# Shaping a minibinder against an Rrf2 family regulator

A phenylalanine, next to an arginine on one of the target's helices, marks the site studied here. The target is an Rrf2 family transcriptional regulator from a Spirochaetota bacterium, possibly a single domain of it. All structures and outcomes below come from computation, not experiment.

Target sequence: MFISQKCLYAMRAIFELSLREDSEPVKINKIADAQDIPPRFLEIILNQLKHAGFVESKRGKQGGYVLSRNPDELNVGEIIKAVQGSIDMPSKTFETGDGKRKRGDYAFNYMWGSLRKAVSSIYNNTSFSDLISLENKSEKHFATNYSI

Starting binder, 88 residues: SPLSPEEEEQYRNMTPEEVEEGLADPELFRAFLIEMSGPDADSPDSPPNLYARAIEAGDEEKIREMVSDFFSPQEVAQIILALRKARQ

Modelled complex:
Amino acid sequence: MFISQKCLYAMRAIFELSLREDSEPVKINKIADAQDIPPRFLEIILNQLKHAGFVESKRGKQGGYVLSRNPDELNVGEIIKAVQGSIDMPSKTFETGDGKRKRGDYAFNYMWGSLRKAVSSIYNNTSFSDLISLENKSEKHFATNYSI
Amino acid sequence: SPLSPEEEEQYRNMTPEEVEEGLADPELFRAFLIEMSGPDADSPDSPPNLYARAIEAGDEEKIREMVSDFFSPQEVAQIILALRKARQ
């Protein structure tokens, strides 16, 4: 898997925080419940995201986490890079082991480079506001279909 | 299971070094596997029990296999190195 489970949970955590339009801190247990994330794993994830500058923590009884980025300007690719790096195919899969250039190396490296660009284009052009809009479209679709 | 208010406050104040140490802590990942397994966690062949046995035996190949879907390759390497250090 090129996207780790921790990275998938990180995207879910940011999505949950992005839904909240006010500045009210969100407690970890609320994020965990809303997105079905194990709370102790979520703590590690939120701290990584905090140190990377995507969330802030607030202390005290009313404490929790808030998003420190604008969801309109925060892309999925930024989260992937911060949590795990890129979604790359290992070049080791196509090496012969002696390190010398082999016939086919250019062609296969070109193919893998094209795949990497296609994947990067998707996640670098998908904001969390885009994800919210897509989710809202689904809710509006169901509400329209079932409200008479 | 929900975190207590004290646990929640403690976790919010972790340093980057504490985060790395937590990732390498076998009890954290075992607790994660228990939560993921639900009622089946107590089975002898459950993921948390398989992981506990791999840790006890120092079976790095099995440990790597079990954590690789959950962490980046760099984090997996850090986990393995920390477990080696702990066994010295």

Each trial mutates the incumbent, the best binder so far, and is compared with it.

## Around target F41 and H51

Trial 1. What does P2T+F32W do to the starting design?

Prediction: The pair is computed to be unfavorable, with no reliable pose. Binder P2, in a loop, only grazes target N29, while helical F32 rests against target Y9, P38 and F41. Tryptophan may be too bulky there, but its effect is not isolated.

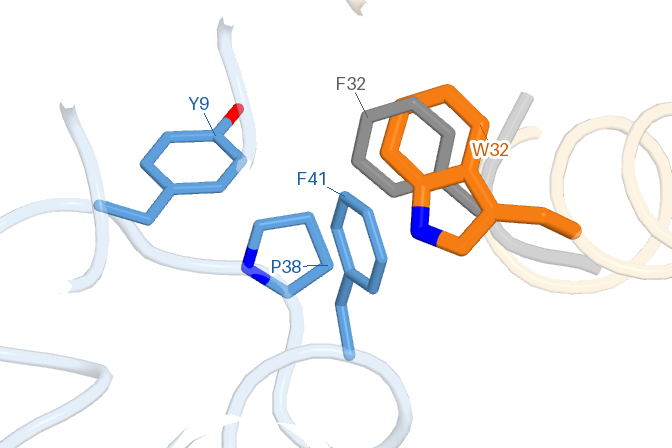
F32W near target Y9, P38 and F41, with the old side chain gray, the new one orange and target residues blue. The close-ups each come from a single predicted structure, whose polar contacts are dashed; the text counts only contacts that most of the models share.

Trial 2. How does R12N+P16T fare?

Prediction: It comes out behind, and its placement is uncertain. Binder R12, in the first helix, lies along target S57, G63, G64 and Y65 and hydrogen-bonds to the K58 backbone. Binder P16, in the second helix, contacts target H51. Short asparagine probably lacks arginine's reach, though either mutation could be responsible.

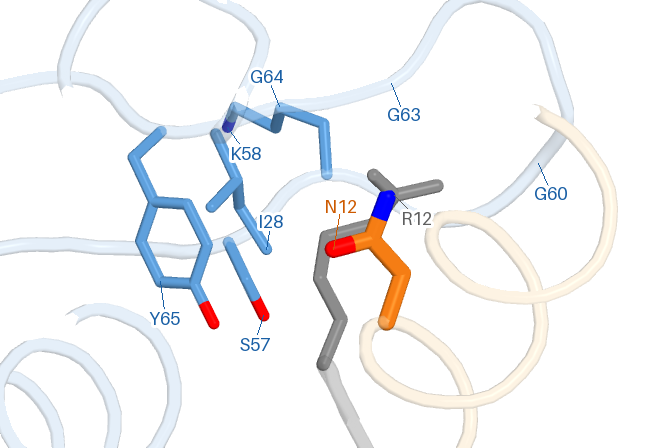
R12N near target S57, K58, G64 and Y65.

Trial 3. What follows from P16F+E75L?

Prediction: The modelled interface deteriorates and has no dependable pose. A large aromatic ring replaces the proline against target H51. In the binder's last helix, leucine cannot make E75's salt bridge to target K6. Both are plausible costs.

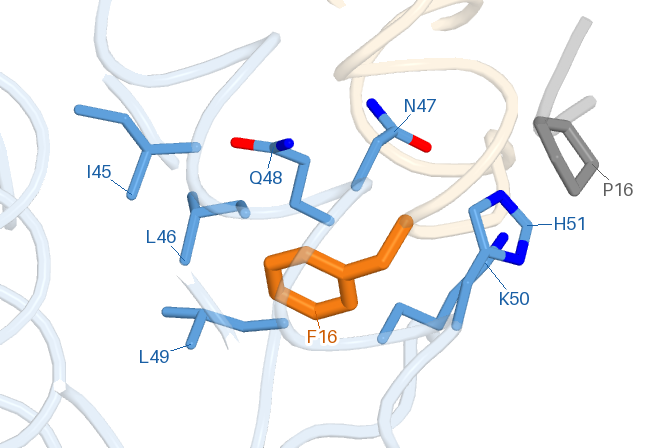
P16F overlaid on the incumbent's pose, near target N47, K50 and H51.

Trial 4. What about P16H alone?

Prediction: This mutation is computed to be unfavorable, leaving the pose unresolved. Proline's compact ring may suit target H51 better than a second histidine does, or its rigidity may help shape the binder's helix.

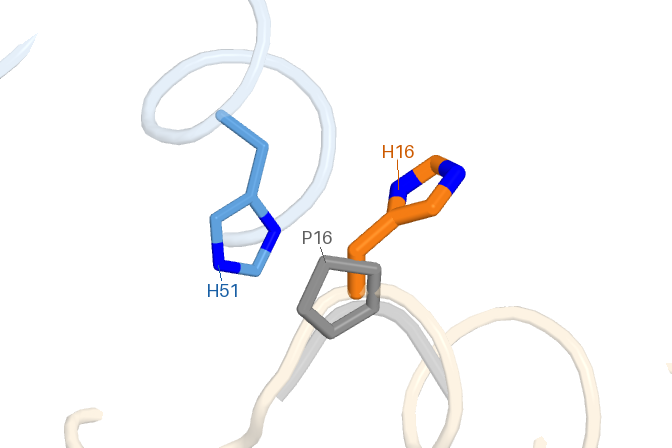
P16H beside target H51.

## The target's strands and K6

Trial 5. How does R12M compare?

Prediction: The modelled interface improves, and R12M joins the incumbent. Binder M12 keeps the packing on target S57 and Y65 and the backbone hydrogen bond to K50, adding one to Y65. The K58 bond and glycine contacts go, as does binder V19's contact with target N47. A long, uncharged side chain plausibly suits a surface bordered by positive K58 and R59.

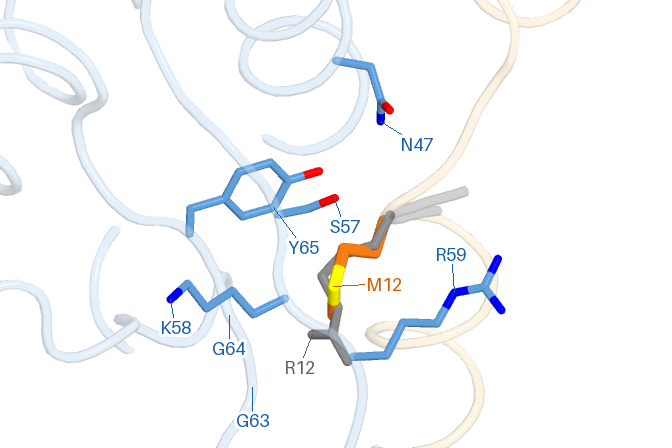
R12M among target S57, K58, R59 and Y65.

Trial 6. Where does E9N+L23V land?

Prediction: It comes out far behind, without a trustworthy pose. In the incumbent, binder E9 only brushes target G60, whereas L23, in the second helix, packs against target K6 and I44. Valine may be too short to reach them and is less suited to helices, but E9N could also contribute.

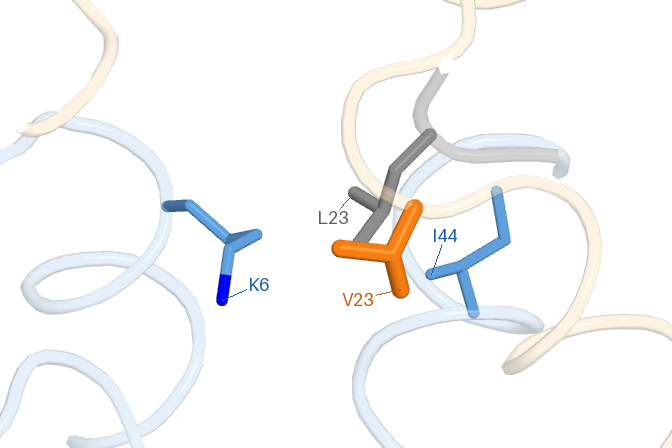
L23V overlaid on the incumbent's pose, near target K6 and I44.

Trial 7. What is the effect of E75Q?

Prediction: The modelled interface deteriorates sharply, and the binder cannot be placed reliably. Glutamine nearly matches glutamate in shape but is neutral, which points to the salt bridge with target K6 as the important feature.

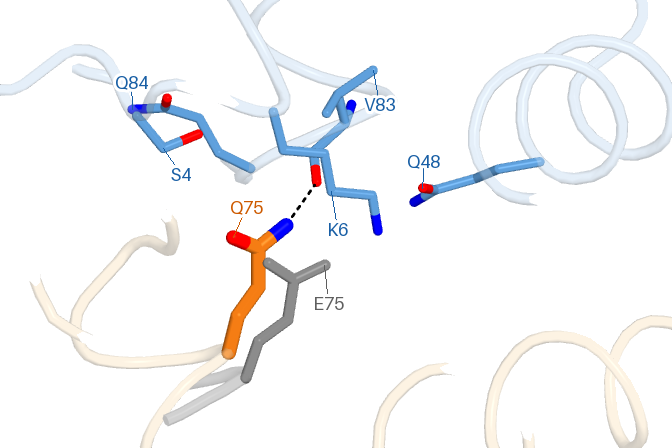
E75Q near target S4, K6, V83 and Q84.

Trial 8. How does E9L+E35F perform?

Prediction: The pair is computed to be strongly unfavorable, with no settled pose. Binder E9 makes only glancing contact with target G60, and E35, in the third helix, with target P38 and P39. These contacts do not explain the result. Losing negative charge near a positively charged surface is one possibility.

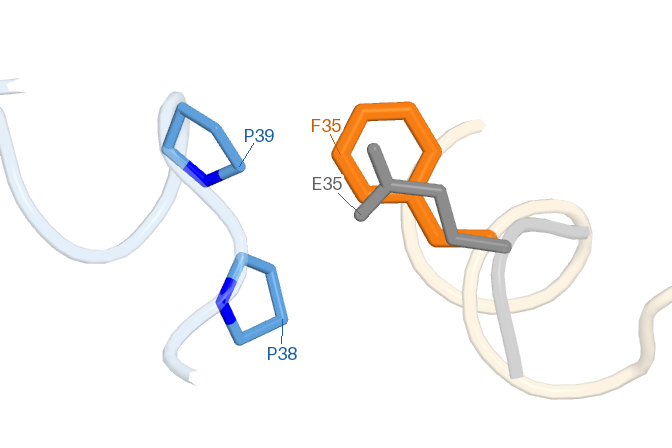
E35F overlaid on the incumbent's pose, beside target P38 and P39.

Trial 9. What happens with G22P+E75P?

Prediction: The variant falls far behind, its pose undetermined. Binder G22 only skims target I44, but E75P removes the charge that pairs with target K6. Both prolines also enter helices, which they may distort.

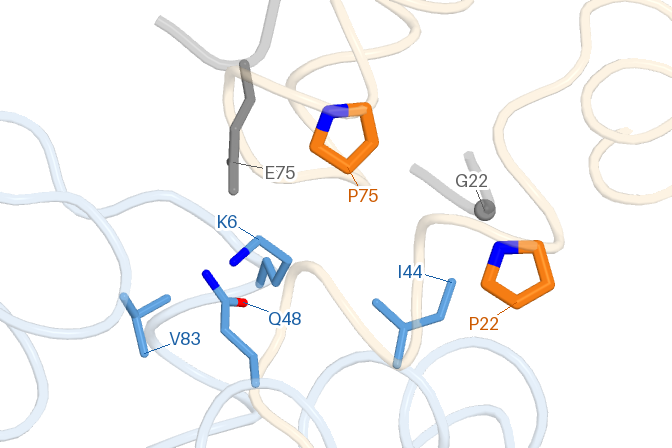
E75P and G22P overlaid on the incumbent's pose, near target K6, I44, Q48 and V83.

## Along the target's I44 helix

Trial 10. What does M14R+F32L yield?

Prediction: The modelled interface deteriorates. Binder M14, in a loop, packs on target I44 and N47, with backbone hydrogen bonds to N47 and H51. R14 trades these for a salt bridge with target E43. Binder L32 retains target F41 but loses Y9 and P38, and binder L23 leaves target K6. The new charge pair apparently cannot offset the combined losses.

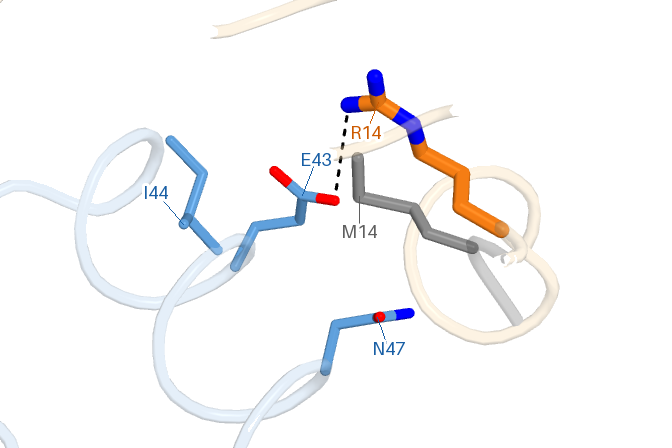
M14R near target E43, I44 and N47.

Trial 11. How does L3F+M12R turn out?

Prediction: It is computed to be highly unfavorable and has no credible pose. Binder L3, in the N-terminal loop, packs on target I28 and P39. M12R undoes trial 5, making this variant simply the starting design with L3F. Since that design has a modelled interface, phenylalanine is probably a poor fit here.

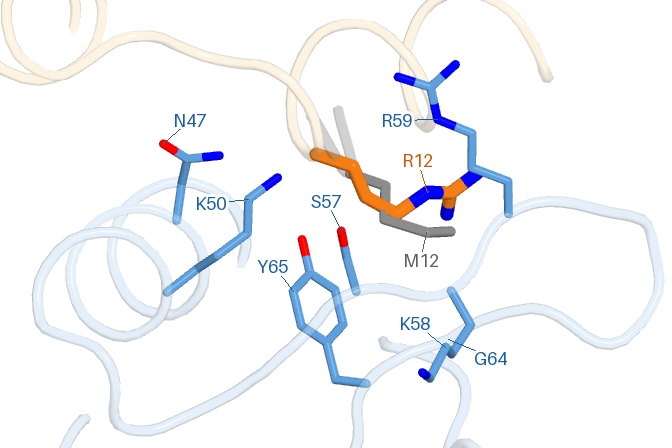
M12R near target K50, S57, R59 and Y65.

Trial 12. What comes of L3I+F71M?

Prediction: The pair comes out behind. Binder I3 keeps leucine's contacts and adds target R40 and E43, while binder M12 gains target G64. In a later binder loop, F71 packs on target K6 and F41, but M71 reaches only F41. Losing the ring's contact with K6 may outweigh the gains, though neither mutation is tested alone.

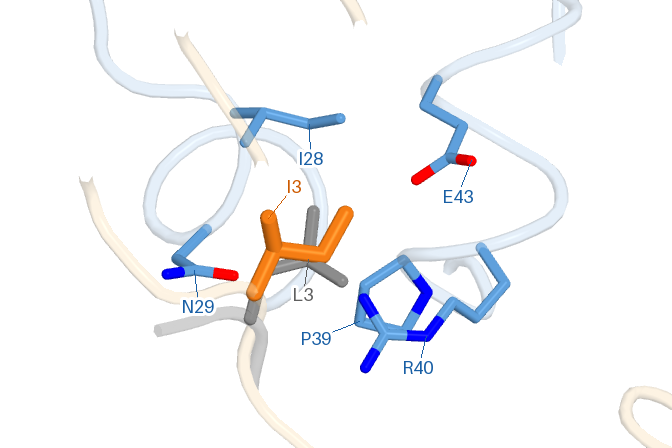
L3I among target I28, N29, P39, R40 and E43.

## Backbone contacts at target Q5 and H51

Trial 13. What does D69G do?

Prediction: The modelled interface is essentially unchanged, and the incumbent stays. Binder D69, in the fifth helix, makes a backbone-to-backbone hydrogen bond with target Q5. Glycine preserves it, suggesting that the side chain contributes little.

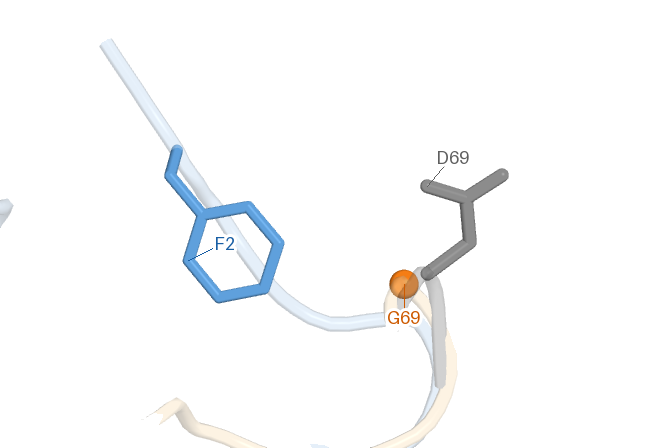
D69G near target F2.

Trial 14. How does M14W+P16M score against the incumbent?

Prediction: It comes out behind, with an uncertain pose. Tryptophan may crowd target I44 and N47, where binder M14 fits, and flexible methionine replaces the proline against target H51. Given trial 4, losing the proline could be enough.

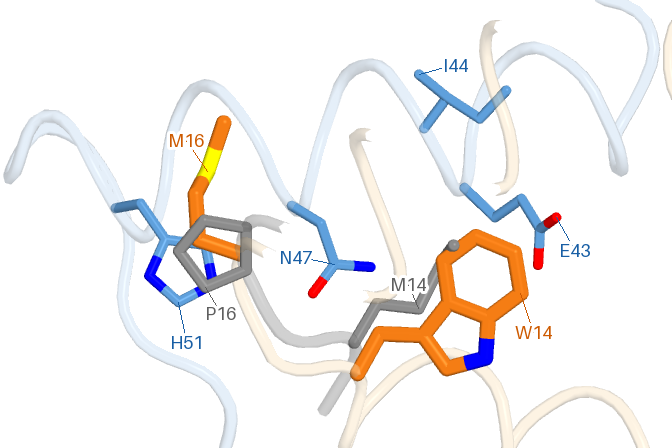
M14W and P16M near target E43, I44, N47 and H51.

## Around target R40 and E43

Trial 15. What is the result of L3V+L28W?

Prediction: The pair is computed to be favorable, and both mutations are carried forward. Binder V3 keeps target I28, P39 and the backbone bond to N29, and adds E43. In the binder's third helix, L28 packs on target R40 and I44, whereas W28 covers F41 and I44. Its broad ring plausibly suits that hydrophobic patch, although the credit cannot be divided.

Elsewhere, binder M12 gains target G64, and V19 gains I44. Binder M14, L23 and F32 lose their packing on target N47, K6 and Y9, respectively, and binder E7 approaches the like charge of target E43.

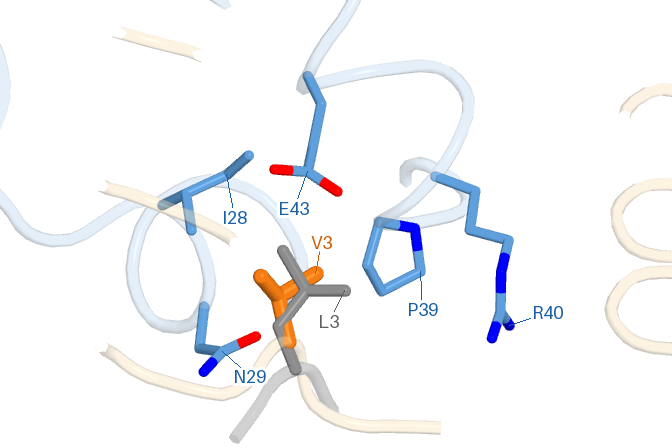
L3V among target I28, N29, P39, R40 and E43.

Trial 16. What does E8H+F32N change?

Prediction: The variant comes out ahead and becomes the incumbent. In the binder's first helix, E8 packs on target I28 and hydrogen-bonds to its backbone. H8 instead hydrogen-bonds to target E43 and packs on E43 and Y65. Binder N32 keeps target P38 and F41 and adds a hydrogen bond to the F41 backbone. Either new polar contact may help.

Binder S1, P2 and V3 also engage target R40, and binder E7 is no longer close to target E43. Binder V3 loses target I28, and M12 loses G64.

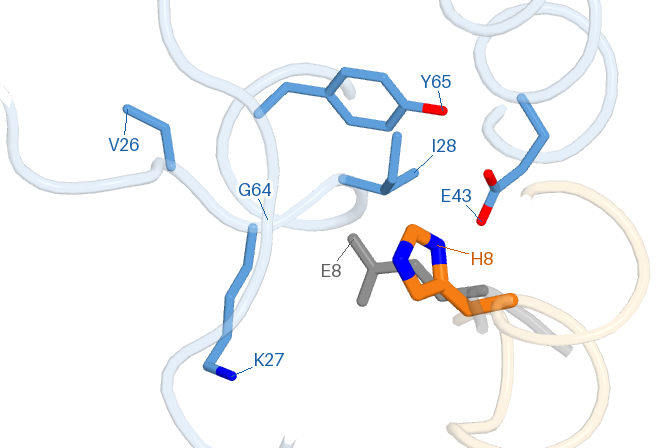
E8H near target I28, E43 and Y65.

## What the target asks of a binder

The best design carries L3V+E8H+R12M+L28W+F32N. It comes out far ahead of the start, with a confidently predicted interface.

Final binder: SPVSPEEHEQYMNMTPEEVEEGLADPEWFRANLIEMSGPDADSPDSPPNLYARAIEAGDEEKIREMVSDFFSPQEVAQIILALRKARQ

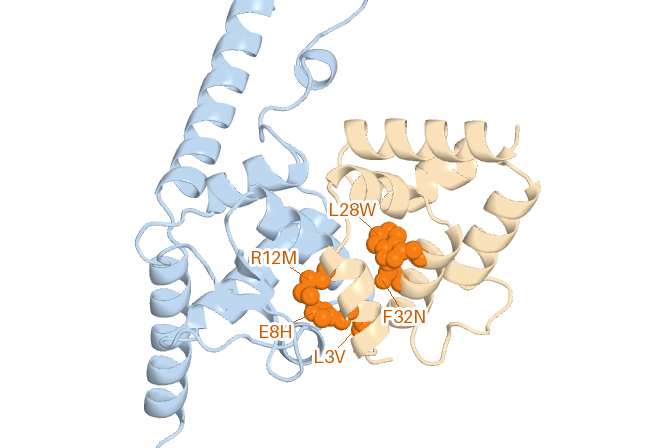
The final complex, with the target pale blue, the binder pale orange and side chains that differ from the start as orange spheres.

The single mutations give the clearest guidance. The predictions favor a negative charge at binder position 75 facing target K6, proline at 16 against target H51, and long, uncharged methionine at 12 beside target S57. At binder position 69, the backbone seems to matter more than the side chain.

The paired mutations more tentatively favor hydrophobic cover for target F41 and I44 from binder M14, W28 and F71, with a small aliphatic residue at 3 against target P39. They also support hydrogen-bonding side chains at binder positions 8 and 32, facing target E43 and the F41 backbone. Binder E7 and E9 form salt bridges with target R40 and R59 in the final model.

The predictions argue against neutralizing binder E75 or replacing P16. With less certainty, they discourage large aromatics at binder positions 3, 14 and 35, tryptophan at 32, shortening L23, and new prolines within helices.